# Nanobody mutants against a Rhizobium formyl transferase domain

The target is the formyl transferase N-terminal domain-containing protein from Rhizobium sp. Root149.

Target sequence: MPDHIREQARYCIGYHPSLLPLHPGKIAVAEAIAAGDRVTGGTVYHLTDAMDGGPIAFQDWCFIGKGETPADLWRRALGPMGLELLLKTVDHLAAYGFIPAEEQERV

Starting nanobody, numbered sequentially: QVQLQESGGGLVQAGGSLRLSCAASGNTLSNYAVGWYRQAPGKEREFVAGILLTRTRYADSVKGRFTISRDNAKNTVYLQMNSLKPEDTAVYYCAATLVGSSDLYWGQGTQVTVSS

Predicted starting complex, target first:
Amino acid sequence: MPDHIREQARYCIGYHPSLLPLHPGKIAVAEAIAAGDRVTGGTVYHLTDAMDGGPIAFQDWCFIGKGETPADLWRRALGPMGLELLLKTVDHLAAYGFIPAEEQERV
Amino acid sequence: QVQLQESGGGLVQAGGSLRLSCAASGNTLSNYAVGWYRQAPGKEREFVAGILLTRTRYADSVKGRFTISRDNAKNTVYLQMNSLKPEDTAVYYCAATLVGSSDLYWGQGTQVTVSS
């Protein structure tokens, strides 16, 4: 999405199933498991030109289960977490008139 | 390396309260994700509650009844368990890990028994 389009729409948000800035990109859930991480999470963030690099609105976390597959982890935790965080984002905008934005730290 | 020691388990009547402690040695817990798990006889171990920095997470079965907290000065994480039910009877374990680490440290467990 071009930058001038995003500015005109006021807010463009997405959900990424990792503790951004950790594990950006298409295979974040599988990548966290393959790295041996014991915790992961989900991030609602502002879309920018940088893939998965925009400011963070809301974030939550969970433990990764022993032997858990990416599909199981998504179904058990990361999918439902995304819905909860997106609803929180909409509720925050309705209540306060803005969506929080915290710049991601370099990794 | 961190070593974890749970305490505070015991026998309690339904409706009662207990506070579990997970005390750490060998390293500070301030940057660890810390979780409480429980395992009843014949069942799989299940997540109960977790804390990372100021963010907490609870299993649906304990929301509103259990509270996890952290005291960095004592290097200890607590699980306050209120309105206890017989279904809460289990061995409770604490676990700790650093974000991005493959290391996961477990305590020995503490028995909680809730009589009806």

Every structure and binding effect here is a computed estimate rather than a measurement.

## 1. Leucine 52 to phenylalanine

The nanobody's Leu52, in CDR2, rests against target Trp61. Does binding drop with phenylalanine there?

Prediction: Yes, it drops, and no reliable complex emerges. The rigid ring may be too bulky. The starting design remains the baseline.

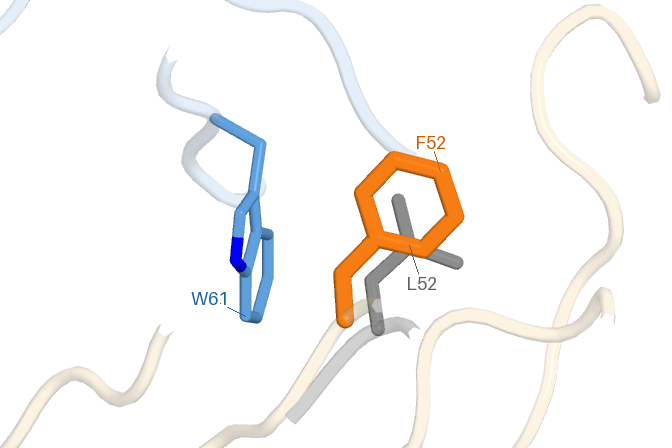
Leucine 52 to phenylalanine beside target Trp61, with the old side chain gray, the new one orange and target residues blue. Throughout, dashed lines are the polar contacts of just the one model drawn; the text follows the consensus of the predictions, so the two can differ.

## 2. Glycine 50 to arginine

Gly50, in CDR2, grazes target Trp61. Which way does arginine move binding?

Prediction: Downward, and the binding mode becomes uncertain. There is probably little room for a long, charged side chain. Glycine stays.

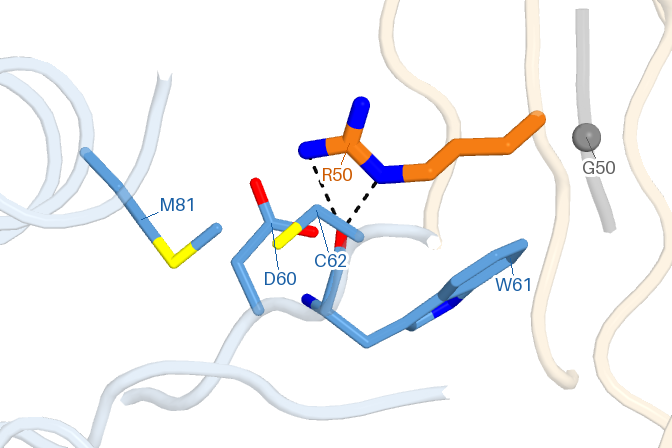
Glycine 50 to arginine, with target Asp60, Trp61, Cys62 and Met81.

## 3. Leucine 104 to tryptophan

Leu104, in CDR3, lies against target Arg38. Should a tryptophan mutant bind worse than the baseline?

Prediction: Yes, worse, with no dependable placement on the target. Tryptophan can stack on arginine but may be too large here. Leucine stays.

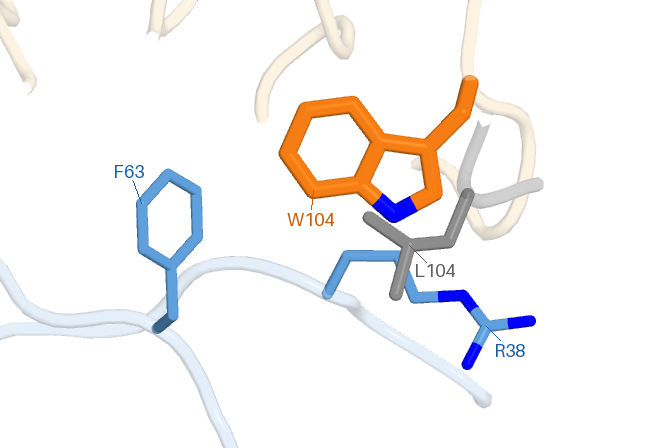
Leucine 104 to tryptophan, with target Arg38 and Phe63.

## 4. Arginine 57 to lysine

Arg57, in CDR2, forms a salt bridge with target Asp60. Is a lysine mutant expected to keep, gain or lose binding?

Prediction: It is likely to gain. Lys57 preserves the bridge and also leans on target Trp61, perhaps because its slimmer tip fits better. This mutant becomes the baseline.

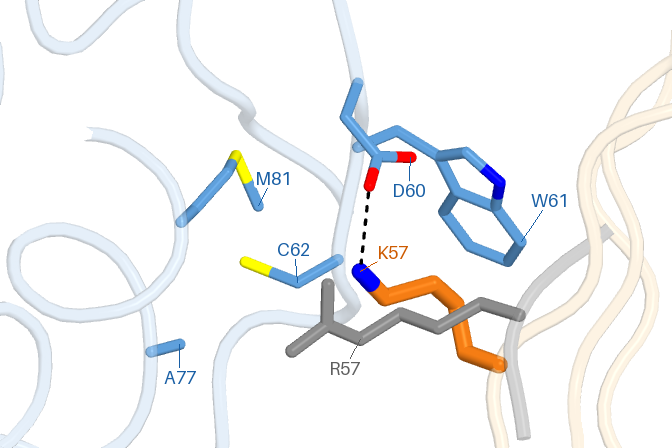
Arginine 57 to lysine, with target Asp60, Trp61, Cys62, Ala77 and Met81.

## 5. Threonine 28 to serine

Thr28, in CDR1, has no lasting contact with the target. Is a serine mutant worth synthesizing for tighter binding?

Prediction: Probably not, as binding looks unchanged. Serine makes no lasting contact either, so the lost methyl group seems unimportant. Threonine stays.

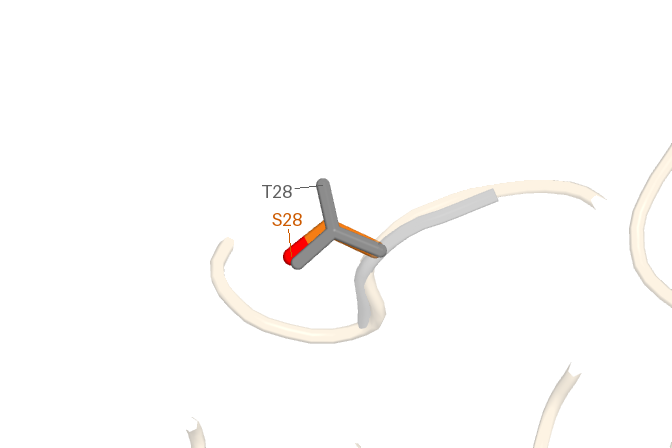
Threonine 28 to serine, with no target residue near enough to draw.

## 6. Lysine 57 to alanine

The nanobody's Lys57 pairs with target Asp60 and touches Trp61. Does binding drop with alanine?

Prediction: Yes, sharply, leaving no trustworthy pose. Alanine has neither charge nor reach, which suggests that lysine's contacts anchor CDR2. Lysine stays.

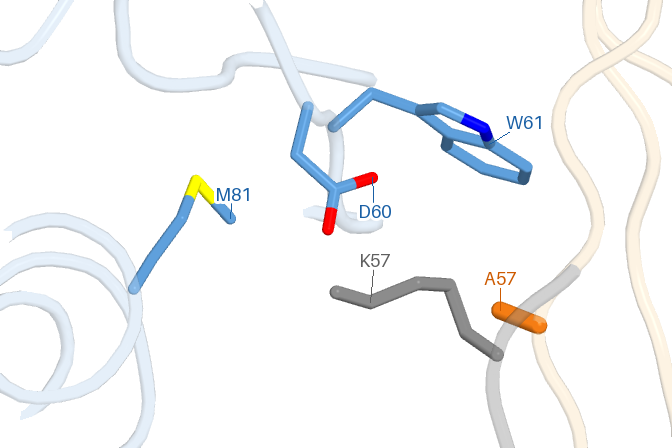
Lysine 57 to alanine, with target Asp60, Trp61 and Met81.

## 7. Glycine 100 to arginine

Gly100, in CDR3, brushes target Leu22, Asp37 and Val39. In which direction does arginine shift binding?

Prediction: Binding deteriorates. Arg100 meets target Leu22, but nanobody Val99 leaves target Val39, and nanobody Ser101 loses its backbone hydrogen bond to target Arg38. The added side chain probably distorts the loop, so glycine stays.

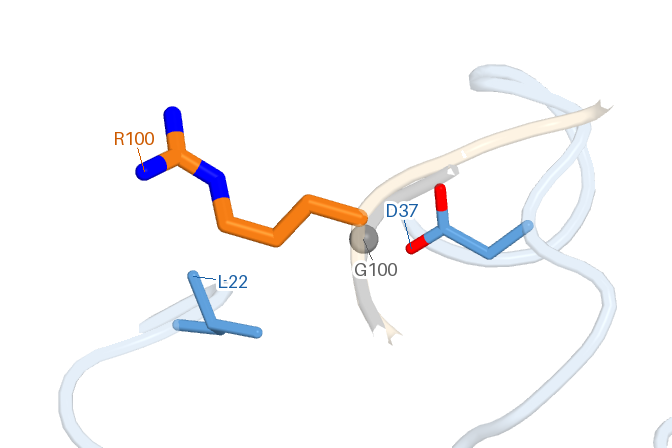
Glycine 100 to arginine, with target Leu22 and Asp37.

## 8. Leucine 52 to isoleucine and arginine 55 to leucine

Both CDR2 residues touch target Trp61. Arg55 also hydrogen-bonds to it through the backbone and sits near the like-charged target Lys88. Should this double mutant bind worse than the baseline?

Prediction: Yes, far worse, without a credible complex. Any relief of charge repulsion appears outweighed by poorer fit, though either mutation could be responsible. Neither is kept.

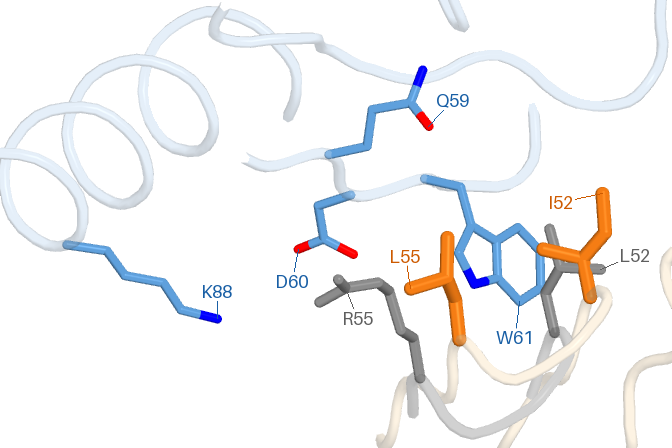
Leucine 52 to isoleucine and arginine 55 to leucine, with target Gln59, Asp60, Trp61 and Lys88.

## 9. Leucine 52 to valine

The nanobody's Leu52 sits against target Trp61. Would a valine mutant keep, gain or lose binding?

Prediction: It is likely to lose a great deal, and its position is unresolved. Valine is shorter and branches nearer the backbone, so it probably fits the ring poorly. Leucine stays.

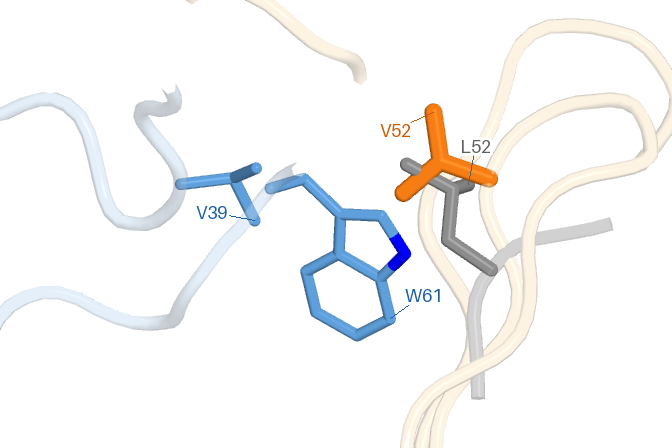
Leucine 52 to valine, with target Val39 and Trp61.

## 10. Leucine 52 to glycine

Glycine removes the nanobody side chain that meets target Trp61. Is this mutant worth making for tighter binding?

Prediction: No, it probably binds far worse, and no convincing pose is found. Larger and smaller replacements both fare badly, suggesting that leucine's particular shape matters. The baseline stands.

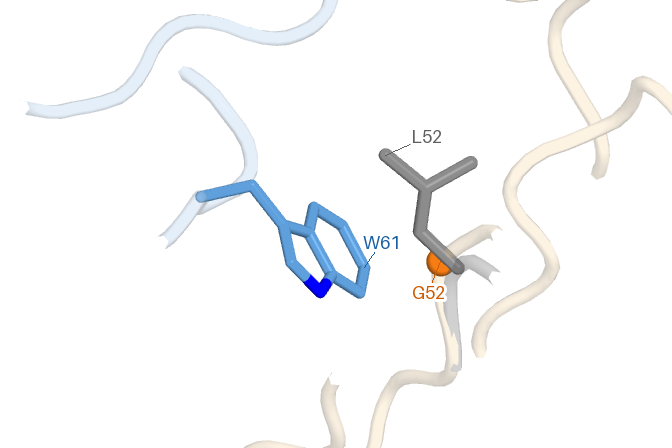
Leucine 52 to glycine, overlaid on the earlier design's pose, with target Trp61.

## 11. Alanine 33 to phenylalanine and leucine 104 to methionine

Ala33, in CDR1, touches target Trp61 and Phe63, while Leu104, in CDR3, touches target Arg38. Does binding drop when both change?

Prediction: No, it climbs. Phe33 keeps both aromatic partners and adds target Val39, plausibly filling a hydrophobic gap, while Met104 still meets Arg38. Nanobody Leu53 gains target Gln59, and nanobody Val99 shifts from target Val39 to Leu22. Nanobody Thr97 and Ser101 lose their contact and hydrogen bond, respectively, with Arg38. This mutant alone cannot apportion the credit, and both mutations enter the baseline.

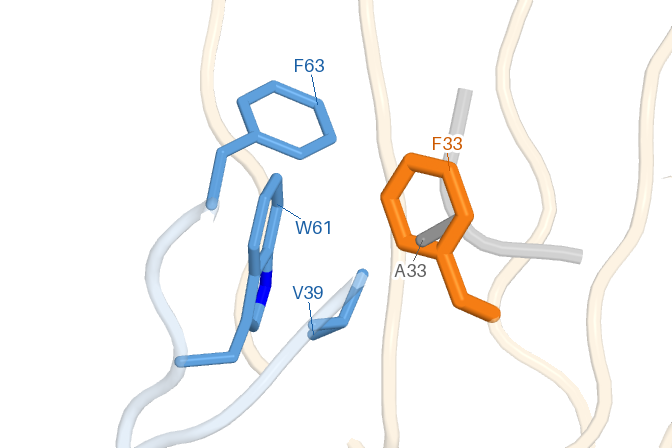
Alanine 33 to phenylalanine, with target Val39, Trp61 and Phe63.

## 12. Leucine 52 to valine, with Phe33 and Met104

In the new baseline, nanobody Leu52 still contacts target Trp61. Which way does valine move binding now?

Prediction: Steeply downward. Val52 reaches Trp61, but neighboring Leu53 loses target Gln59. The shorter side chain may seat CDR2 differently. Leucine stays.

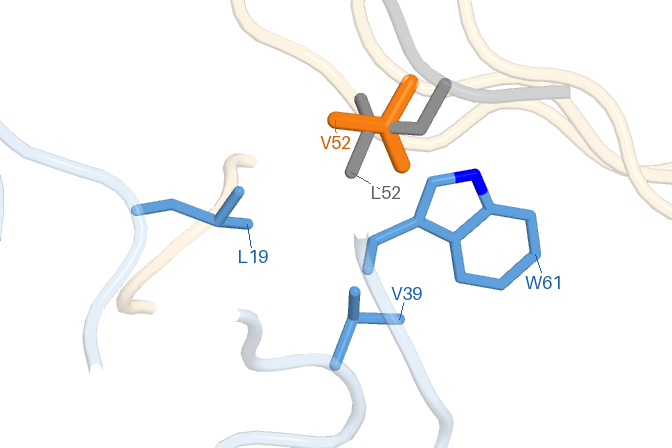
Leucine 52 to valine, with target Leu19, Val39 and Trp61.

## 13. Methionine 104 to leucine

The nanobody's Met104 lies along target Arg38. Should restoring leucine make binding worse than the baseline?

Prediction: No, about the same. Leucine makes the same contact, which points to Phe33 as the source of the double mutant's gain. The baseline keeps methionine.

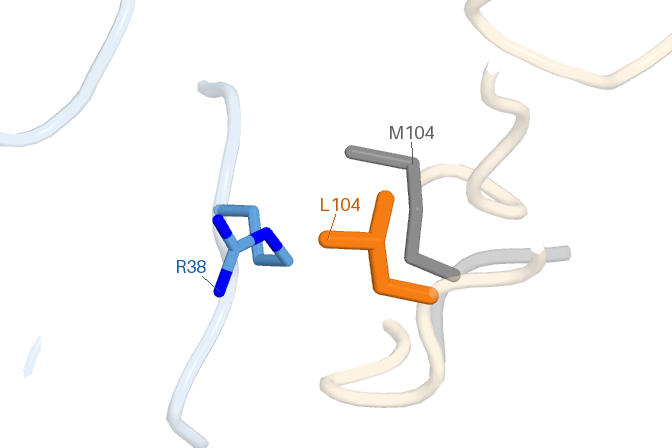
Methionine 104 to leucine, with target Arg38.

## 14. Leucine 52 to phenylalanine and glycine 100 to arginine

Nanobody Leu52 contacts target Trp61, and nanobody Gly100 skims target Leu22 and Asp37. Is this double mutant expected to keep, gain or lose binding?

Prediction: It is likely to lose heavily, with no reliable arrangement of the complex. Each mutation was unfavorable alone on an earlier baseline, so both may crowd the interface. Neither is kept.

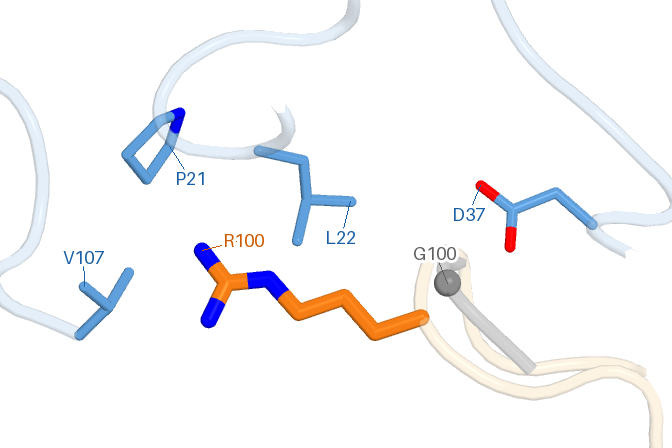
Glycine 100 to arginine, overlaid on the earlier design's pose, with target Pro21, Leu22, Asp37 and Val107.

## 15. Valine 99 to proline

Val99, in CDR3, touches target Leu19 and Leu22. Is a proline mutant worth synthesizing for tighter binding?

Prediction: Yes, likely worth it. Pro99 nestles against target Leu19 and Val39. Nanobody Thr97 now meets target Arg38 and Val39, and nanobody Ser101 recovers its backbone hydrogen bond to Arg38. Proline may hold the loop in a suitable shape. This mutant becomes the baseline.

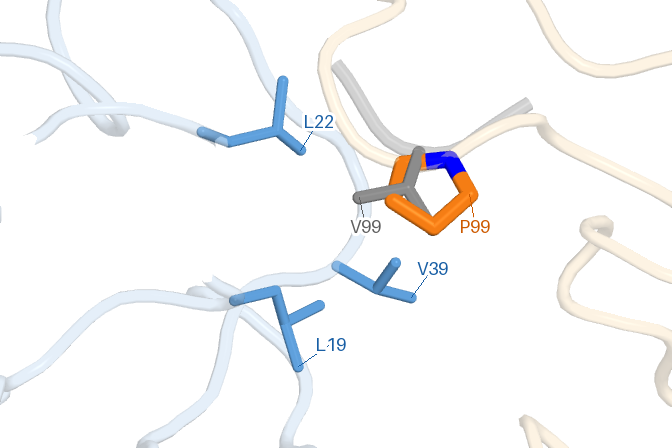
Valine 99 to proline, with target Leu19, Leu22 and Val39.

## 16. Lysine 57 to isoleucine

Nanobody Lys57 bridges to target Asp60, touches Trp61 and hydrogen-bonds to its backbone. Does binding drop with isoleucine?

Prediction: Yes, greatly. Ile57 retains only the nonpolar contact with Trp61. Nearby nanobody residues find new contacts with Asp60 and Trp61, but Arg55 no longer rests on Trp61, and CDR3 loses some of its hold on target Arg38 and Val39. Hydrophobic bulk apparently cannot replace the charge. Lysine stays.

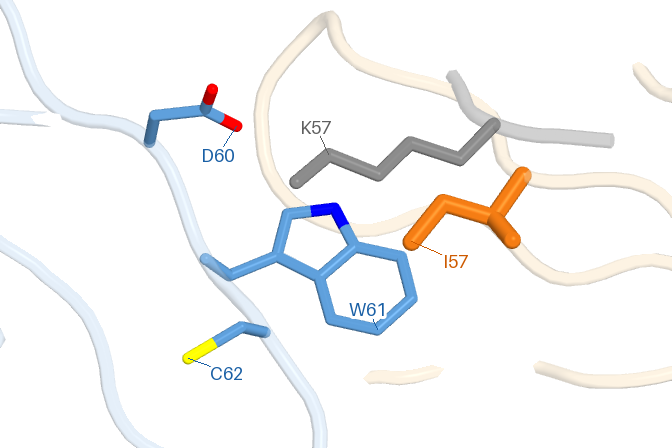
Lysine 57 to isoleucine, with target Asp60, Trp61 and Cys62.

## 17. Glycine 100 to tyrosine

The nanobody's Gly100 lightly touches target Leu22 and Asp37. In which direction does tyrosine shift binding?

Prediction: Binding deteriorates sharply. Tyr100 reaches Leu22, but nanobody Thr97 loses target Arg38 and Val39, and nanobody Pro99 loses Val39. As with arginine, a large side chain seems to displace the loop. Glycine stays.

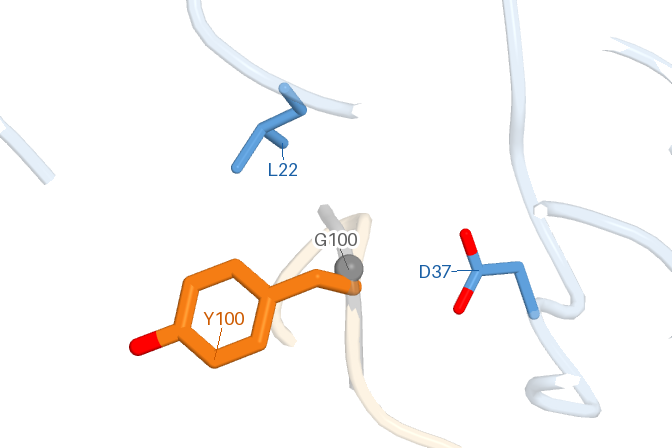
Glycine 100 to tyrosine, with target Leu22 and Asp37.

## What this target wants from a binder

The best design is mutant 15, carrying Phe33, Lys57, Pro99 and Met104. It is predicted to bind far better than the starting nanobody, with a confidently modelled interface.

Final sequence: QVQLQESGGGLVQAGGSLRLSCAASGNTLSNYFVGWYRQAPGKEREFVAGILLTRTKYADSVKGRFTISRDNAKNTVYLQMNSLKPEDTAVYYCAATLPGSSDMYWGQGTQVTVSS

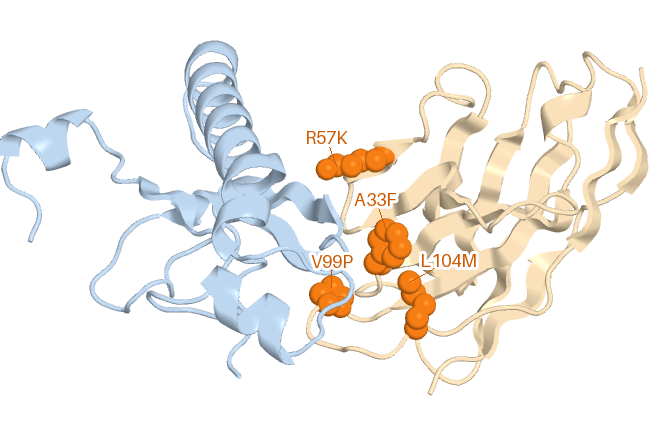
The final complex, with the target pale blue, the nanobody pale orange and the changed side chains as orange spheres.

The predictions favor hydrophobic cover for target Val39, Trp61 and Phe63. The nanobody supplies an aromatic ring at position 33 that touches all three, leucine at 52 against Trp61, and framework Phe47 against Phe63. Target Asp60 appears to need a positive partner at nanobody position 57, preferably lysine. Nanobody Arg55 also bridges to it in the final model, though that residue is never mutated alone.

In CDR3, the predictions favor proline at 99 against target Leu19 and Val39, glycine at 100, and methionine or leucine at 104 against target Arg38. Nanobody Thr97 and the backbone of Ser101 complete the hold on Arg38.

The nanobody mutations they disfavor are large side chains at 50 or 100, tryptophan at 104, uncharged residues at 57, and every tested replacement of Leu52.